Side-chain substitutions in a nanobody against an OmpR/PhoB-type domain

The target was an OmpR/PhoB-type domain-containing protein from Actinomycetota, possibly a single domain of it: MESASTPPAQWPTLSQTDCGVLRVLLSQHGRIISRDTIQRMAGLDSVSTRRVDAAIVVLRRILGADAVTTVRRRGWMLADDAVPATEELLAHQIETVK

The starting nanobody, numbered sequentially along the chain like the target, was: QVQLVESGGGLVQAGGSLRLSCAASGSIFNVLGMGWYRQAPGKERELVAAIYGVSLIKYADSVKGRFTISRDNAKNTVYLQMNSLKPEDTAVYYCNFVLDTGGSEGFSFENYWGKGTPVTVSS

The two are predicted to dock like this:
Amino acid sequence: MESASTPPAQWPTLSQTDCGVLRVLLSQHGRIISRDTIQRMAGLDSVSTRRVDAAIVVLRRILGADAVTTVRRRGWMLADDAVPATEELLAHQIETVK
Amino acid sequence: QVQLVESGGGLVQAGGSLRLSCAASGSIFNVLGMGWYRQAPGKERELVAAIYGVSLIKYADSVKGRFTISRDNAKNTVYLQMNSLKPEDTAVYYCNFVLDTGGSEGFSFENYWGKGTPVTVSS
């Protein structure tokens, strides 16, 4: 749950690629997801796998360093306590484009 | 193709209750959000309530505590329970579904809207 004591600054607008990675991490929250699986599920097969790594950097900057856990040689996992903020961030992308 | 069918609107006295339903049919896959918006004559359409993702629920301040949004994912249906209705709730209520359209370019989505169901609250 987002903290009620701190009104958020407006969430940033994410690129389609970064938002794709966000959506995959949210849909798989609590699971370690490999780089290749994220790339495939986010529809990024036509770009470098390093685009996934770049998206993780952006998402950590927005959601906090602890929001996305790196599991060496296996991939990444969205932390359970980051789920509420991640949902808000995704909802913002949807609402802004409406 | 996706079709949304609203039901449950009508005329009710102030203090009364109505339950709106909206069933989505067609190629329903990867629902990102569901919600209810309303538009009174001469006013802009406004959010009433929405569900995004796993559990995020949003309400307009004017309906908090009186309206409850819920869903049945197996039926691709969203509901709006409206209690303690007031004349100022009079509007056409529209359901909205937001579907992930995927593709090879990261993230894309589409909004689908119902045709609307009128709600009139008399004093």

All structures and outcomes here came from computational prediction rather than measurement, and real binding may differ.

The first mutant, Gly53Phe in the nanobody's CDR2, outperformed the starting design in silico by a wide margin. Glycine, with no side chain, had only grazed target Glu87. The phenyl ring packed against target Leu26, Glu87, Leu90, Ala91 and Ile94, and the gain probably came from covering this largely nonpolar, mostly helical surface. The mutant became the baseline, the best design so far and the parent of the next mutant.

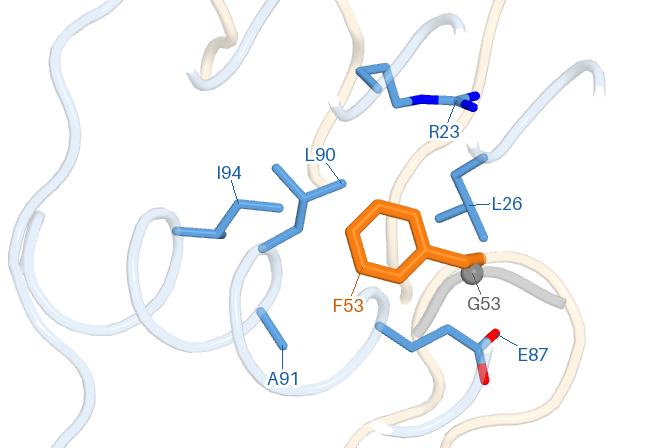
Gly53Phe near target Leu26, Glu87, Leu90, Ala91 and Ile94, with the old residue in gray, the new side chain in orange and target residues in blue. In every panel, a dashed line is a polar contact in that particular model; a bond that most other predictions lack is treated as absent in the text.

Tyr52Leu, next door in CDR2, was computed to be neutral. Tyrosine had packed on target Ala91, Ile94 and Glu95 and hydrogen-bonded to Glu95, whereas the smaller leucine made only glancing contacts. Nanobody Leu32 also left target Ile94, but nanobody Val54 gained packing on target Leu26, which may have offset the losses. The baseline kept Tyr52.

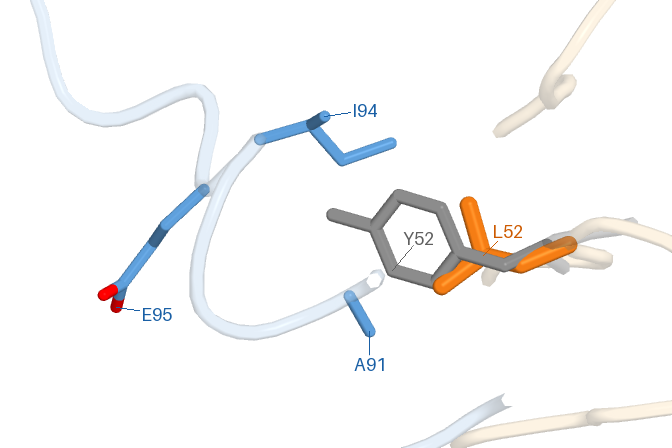
Tyr52Leu with target Ala91, Ile94 and Glu95.

A mutant combining Ser55His in CDR2 with Phe107Tyr in CDR3 underperformed in silico. Histidine preserved the backbone hydrogen bond from position 55 to target Glu87. Tyr107 still packed on target Cys19 and Arg23, but exchanged Ile94 for Gly20 and lost part of the hydrogen bonding to target Gln16. The added hydroxyl may have shifted the ring, although the effects of the two substitutions could not be separated. Neither was kept.

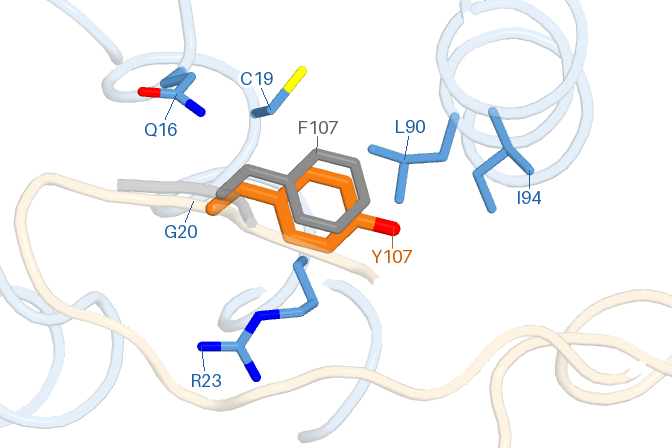
Phe107Tyr with target Gln16, Cys19, Gly20, Arg23 and Ile94.

Phe109Tyr, in CDR3, was computed to be favorable and became the baseline. Phenylalanine had packed on target Ile94 and Val97. Tyrosine stayed on Ile94 and added hydrogen bonds to the backbone of target Gln93 and Glu95, suggesting that polar backbone groups here suited a ring with a hydroxyl. Nearby contacts rearranged: framework Tyr37 packed on target Thr96 and Val97, while nanobody Tyr52 and Lys58 let go of target Glu95.

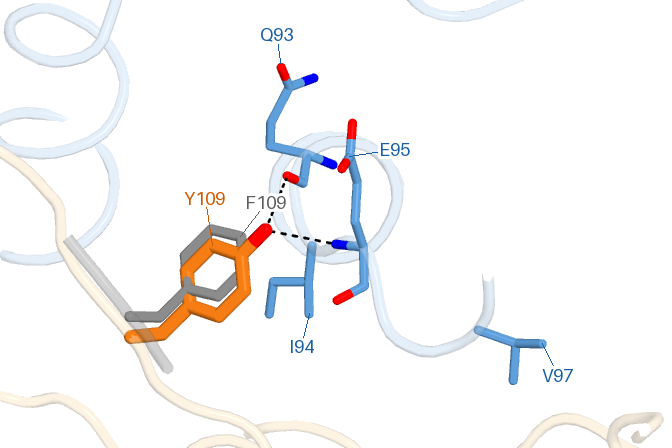
Phe109Tyr with target Gln93, Ile94, Glu95 and Val97.

Tyr52Leu was then made again, and this time it outperformed the baseline in silico and was carried forward. Tyr52 had by now been left with only its packing on target Ala91, and leucine packed on target Val97 instead. Nanobody Tyr37 and Asn111 gained hydrogen bonds to target Thr96, though nanobody Gly106 lost those to target Arg23 and Ala42. Replacing the tyrosine plausibly cost less once its bond to Glu95 was gone, so a substitution's value could depend on its background.

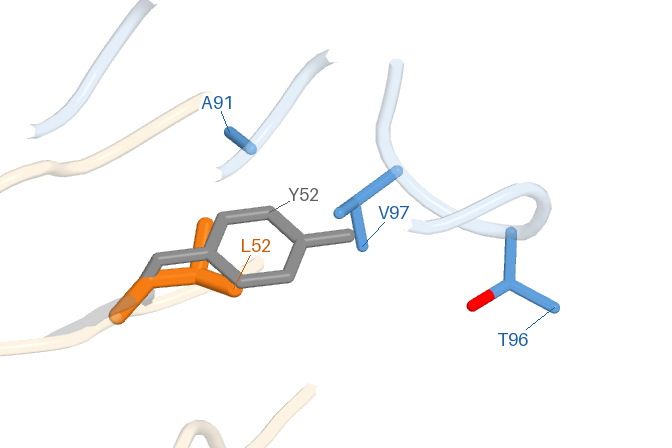
Tyr52Leu with target Ala91, Thr96 and Val97.

The CDR2 substitution Val54Ser was computed to be unfavorable and was dropped. Valine had packed on target Leu26, His29 and Val83. Serine gave up that packing, kept the backbone hydrogen bond to target Glu87 and added a side-chain bond to it, as did neighboring Ser55. The new polar contacts apparently did not repay the loss of nonpolar ones.

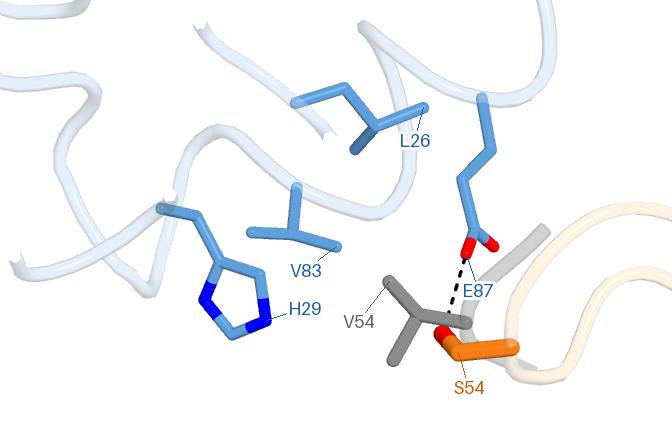
Val54Ser with target Leu26, His29, Val83 and Glu87.

Leu56Arg in CDR2, together with Phe107Glu, underperformed severely in silico, and the baseline stood. The complex could not be modelled reliably, so only the old contacts offered clues. Leu56 had packed on target Glu87 and Glu88, and Phe107 on target Cys19, Arg23, Leu90 and Ile94. Replacing a well-packed ring with a carboxylate was a plausible cause, but the arginine could also have contributed.

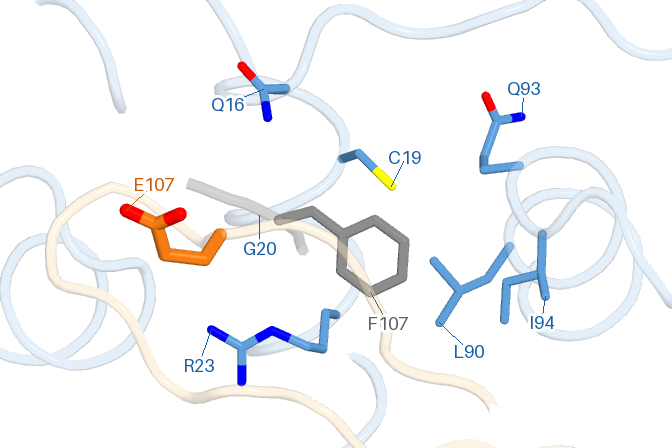
Phe107Glu, laid onto the earlier design's pose, with target Cys19, Arg23, Leu90 and Ile94.

Lys58Arg, in CDR2, performed on a par with the baseline in silico. Both positive side chains formed a salt bridge with target Glu88, and arginine also hydrogen-bonded to the backbone of target Val97. The extra bond brought no evident benefit, so lysine was retained.

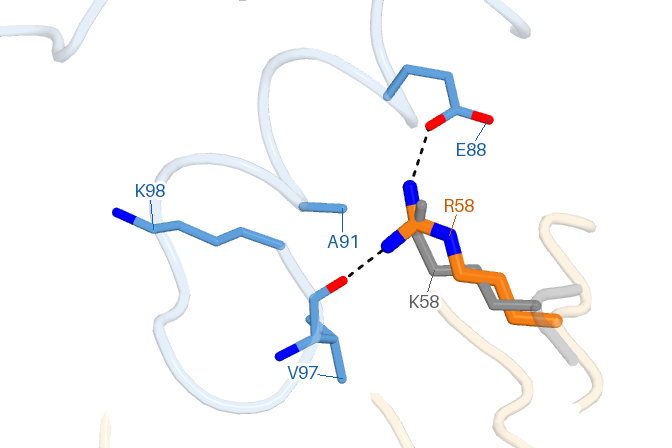
Lys58Arg with target Glu88 and Val97.

Val54Ile paired with Asn96Ile in CDR3 was computed to be favorable, and both entered the baseline. Ile54 kept the packing on target Leu26 and His29 and the backbone bond to Glu87, though it lost Val83. Nanobody Asn96 had lacked a stable partner, whereas Ile96 packed on target Thr96. Nanobody Ser55 also gained a hydrogen bond to target Glu87, and the backbones of nanobody Glu105 and Gly106 bonded to target Gly43. Added nonpolar bulk may have improved the fit, but neither substitution could be credited alone.

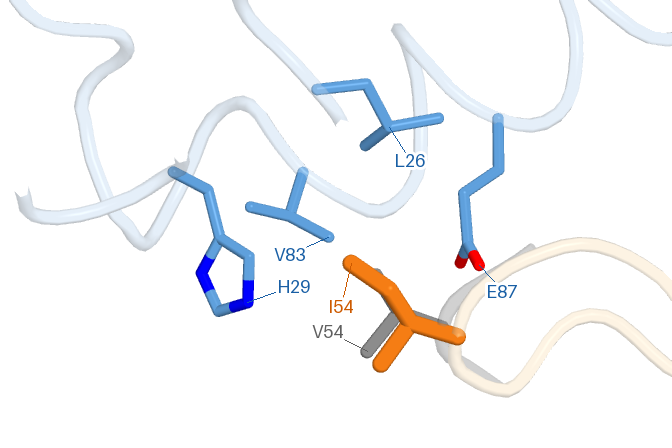
Val54Ile with target Leu26, His29, Val83 and Glu87.

The Leu52Asn mutant underperformed in silico by a large margin and was discarded. Leucine had packed on target Val97, but asparagine, similar in size and polar, only brushed Val97 and Ala91. The disturbance spread through CDR2: Phe53 and Ile54 both lost target Leu26, and Ile54 shifted onto target Glu87 and Glu88. A larger nonpolar surface at position 52, whether from leucine or tyrosine, seemed to help seat the loop.

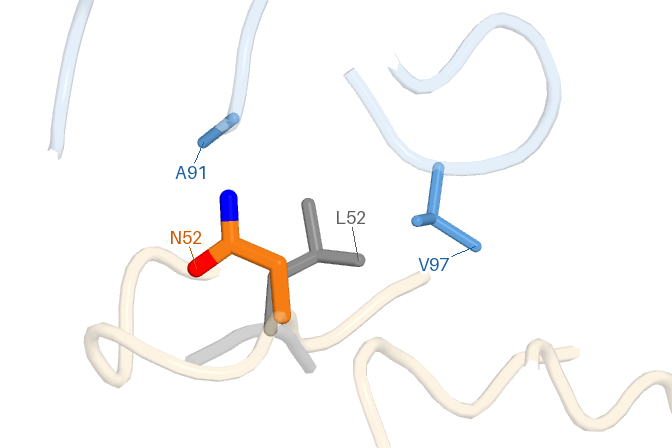
Leu52Asn with target Ala91 and Val97, the old nanobody laid onto the new pose.

Phe53Ser was computed to be strongly unfavorable and was not kept. No dependable binding pose emerged. A small polar side chain presumably could not replace a ring that had spanned target Leu26, Glu87, Leu90, Ala91 and Ile94.

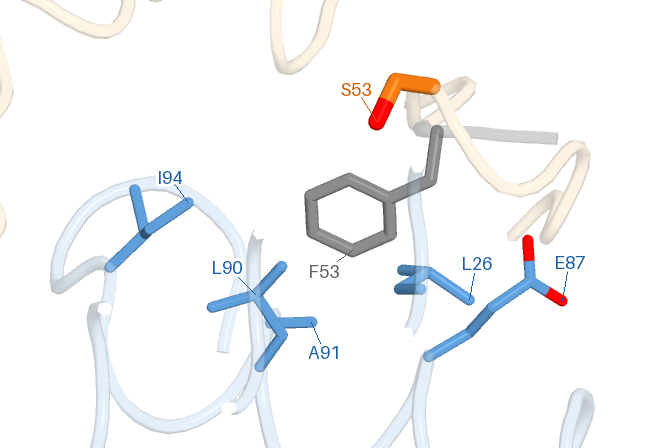
Phe53Ser, laid onto the earlier design's pose, with target Leu26, Glu87, Leu90, Ala91 and Ile94.

Phe53Thr likewise underperformed heavily in silico, leaving phenylalanine in place. Threonine's extra methyl group did not restore a reliable pose. The starting design had managed with glycine here, so lost bulk may not have been the whole explanation. A hydroxyl may have suited this nonpolar patch poorly, or the interface may have come to depend on the ring.

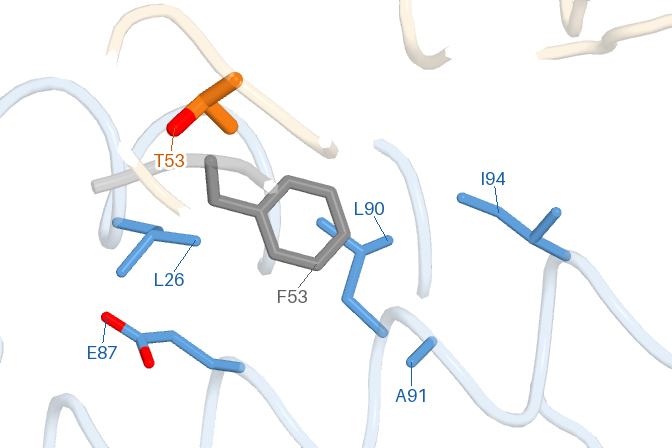
Phe53Thr with target Leu26, Glu87, Leu90, Ala91 and Ile94.

In CDR3, Gly106His was computed to be unfavorable and was set aside. Glycine had formed a backbone-to-backbone hydrogen bond with target Gly43. Histidine packed on target Gln16 instead, and neighboring Phe107 lost part of its hydrogen bonding to Gln16. The new side chain may have displaced a loop that worked through close backbone approach.

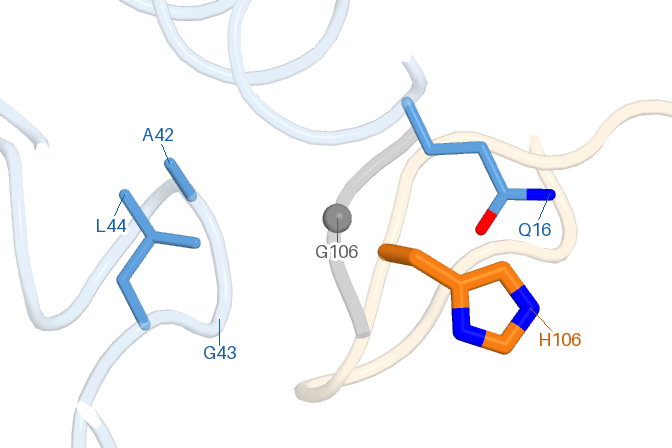
Gly106His with target Gln16, Ala42, Gly43 and Leu44.

Ile54Leu proved neutral in silico, and isoleucine stayed. Leucine reproduced the packing on target Leu26 and His29 and the backbone bond to Glu87, suggesting that either branching pattern fitted. The bonds from nanobody Glu105 and Gly106 to target Gly43 disappeared without apparent cost.

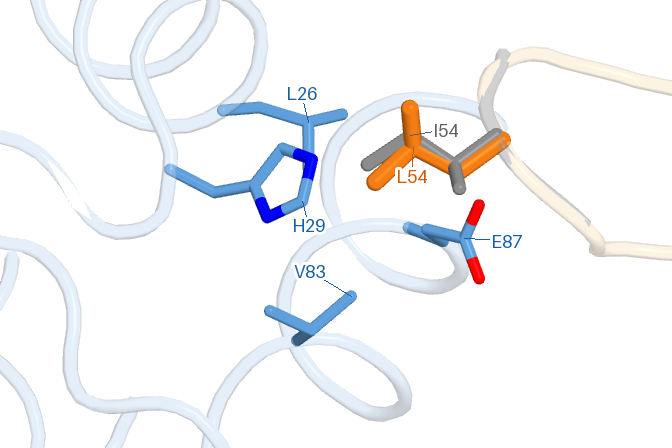
Ile54Leu with target Leu26, His29, Val83 and Glu87.

Combining Leu32Gln in CDR1 with Leu56Pro was computed to be highly unfavorable, and both leucines were retained. The mutant could not be placed on the target with confidence. Leu32 had packed on target Arg23, while Leu56 had packed on target Glu87 and Glu88 and made a backbone hydrogen bond to Glu87. Proline lacks the backbone NH needed to donate such a bond, and glutamine is more polar than leucine, so either or both could have been responsible.

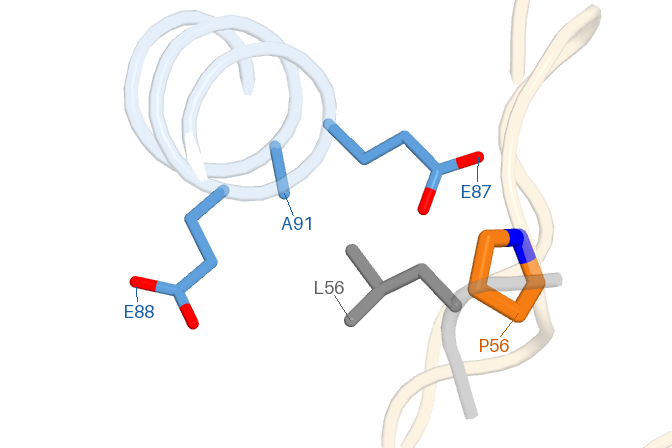
Leu56Pro with target Glu87, Glu88 and Ala91.

Ile54Pro underperformed the baseline in silico and was not adopted. Proline packed on target Leu26 and Glu87, but lost His29 and the backbone hydrogen bond to Glu87, and the CDR3 bonds to target Gly43 also lapsed. Since serine had kept the Glu87 bond and still fared poorly, position 54 appeared to need both a backbone NH and a nonpolar side chain.

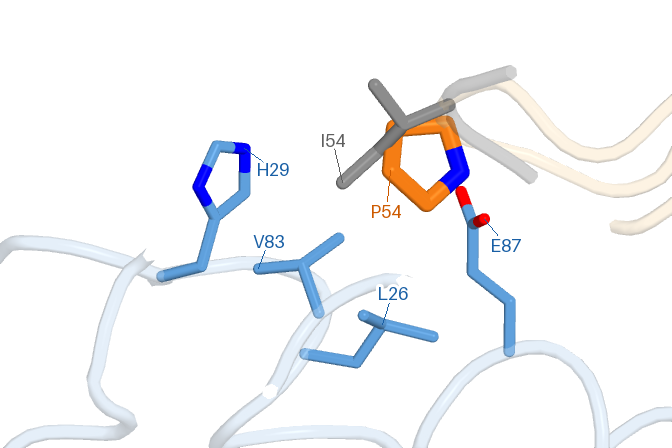
Ile54Pro with target Leu26, His29, Val83 and Glu87.

Gly106Asn was computed to be unfavorable, so glycine remained. Like histidine, asparagine traded the bond to target Gly43 for packing on target Gln16, and nanobody Phe107 lost its backbone-to-backbone bond with Gln16. Because Ile54Leu had shed the Gly43 bonds harmlessly, the likelier problem in both position 106 mutants was disruption of the grip of Phe107 on Gln16.

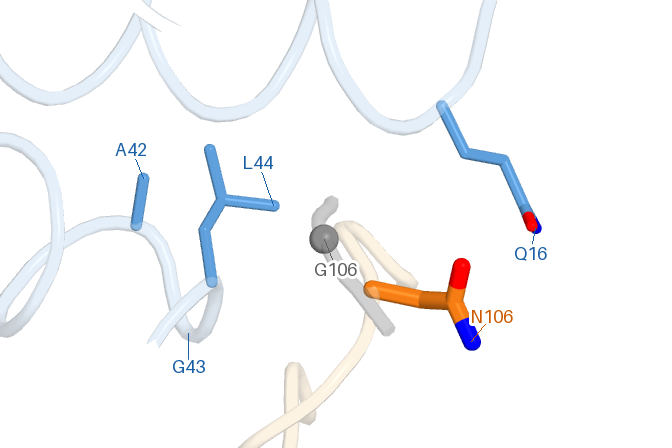
Gly106Asn with target Gln16, Ala42, Gly43 and Leu44.

Ser55Arg made little difference in silico, and the baseline was unchanged. Arginine kept the backbone hydrogen bond to target Glu87 but lost serine's side-chain bond, and formed no salt bridge despite its charge. The CDR3 bonds to target Gly43 again lapsed, while nanobody Tyr37 gained packing on target Thr96. Position 55 seemed to contribute mainly through its backbone.

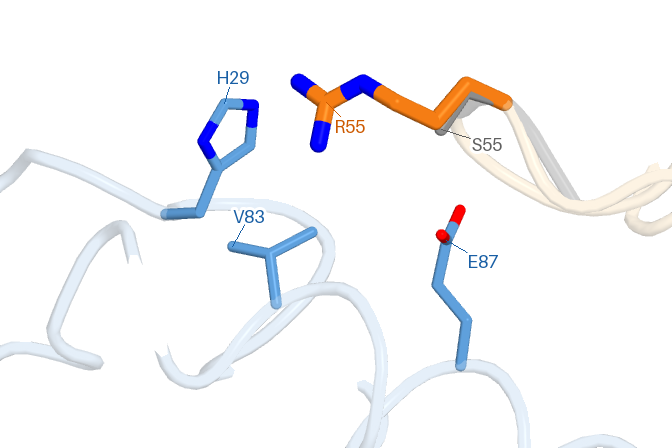
Ser55Arg with target His29, Val83 and Glu87.

The nanobody substitution Ile96Arg underperformed sharply in silico and was rejected. Isoleucine had packed on target Thr96, whereas arginine merely skimmed target Ile94. Nanobody Leu52 lost target Val97, and nanobody Asn111 lost its packing and hydrogen bond with target Thr96. A long, charged side chain probably unseated the target's C-terminal tail, which the more compact asparagine and isoleucine had accommodated.

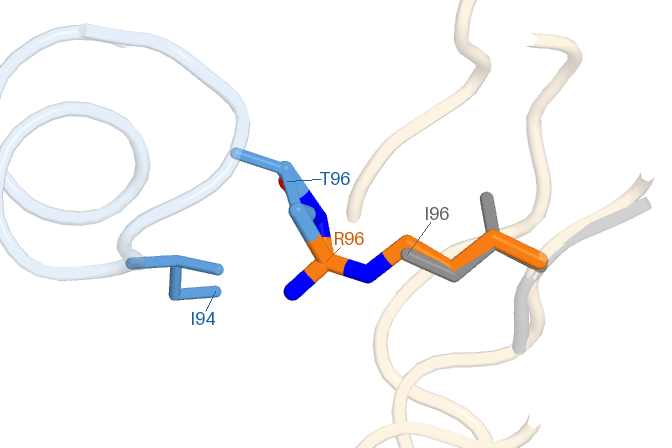
Ile96Arg with target Ile94 and Thr96.

The best design overall carried Tyr52Leu, Gly53Phe, Val54Ile, Asn96Ile and Phe109Tyr. It far outperformed the starting nanobody in silico, and its interface was predicted with confidence. Its sequence was: QVQLVESGGGLVQAGGSLRLSCAASGSIFNVLGMGWYRQAPGKERELVAAILFISLIKYADSVKGRFTISRDNAKNTVYLQMNSLKPEDTAVYYCIFVLDTGGSEGFSYENYWGKGTPVTVSS

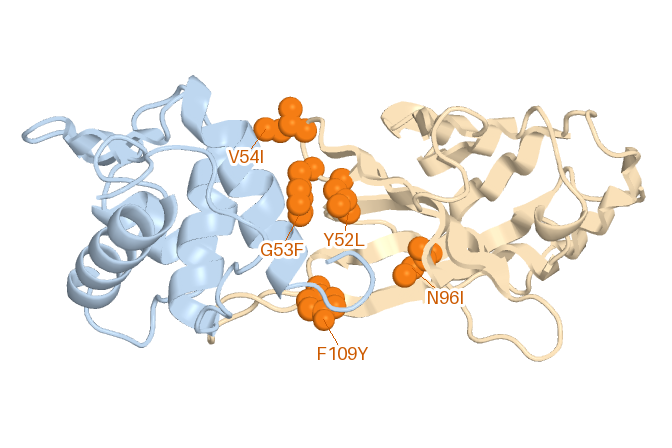
The final complex, with the target in pale blue, the nanobody in pale orange and the side chains that differ from the start as orange spheres.

Taken together, the predictions favored a nonpolar CDR2 against this target. Its center was a phenyl ring at nanobody position 53, covering target Leu26, Leu90, Ala91 and Ile94. Beside it, they favored leucine at 52 against target Val97 and a branched aliphatic residue at 54 against target Leu26 and His29. The backbone at 54 to 56 hydrogen-bonded to target Glu87, serine or arginine served at 55, and lysine or arginine at 58 paired with target Glu88.

In CDR3, the predictions favored glycine at 106 and tyrosine at 109, which packed on target Ile94 and bonded to the tail's backbone. The best design also held isoleucine at 96 against target Thr96, and phenylalanine at 107 against target Cys19, Arg23, Leu90 and Ile94, with its backbone bonded to Gln16. The choices to avoid, by these predictions, were small polar residues at 52 to 54, proline at 54, histidine or asparagine at 106 and arginine at 96. Replacing Leu32, Leu56 or Phe107 also looked risky, although those positions were changed only in paired substitutions.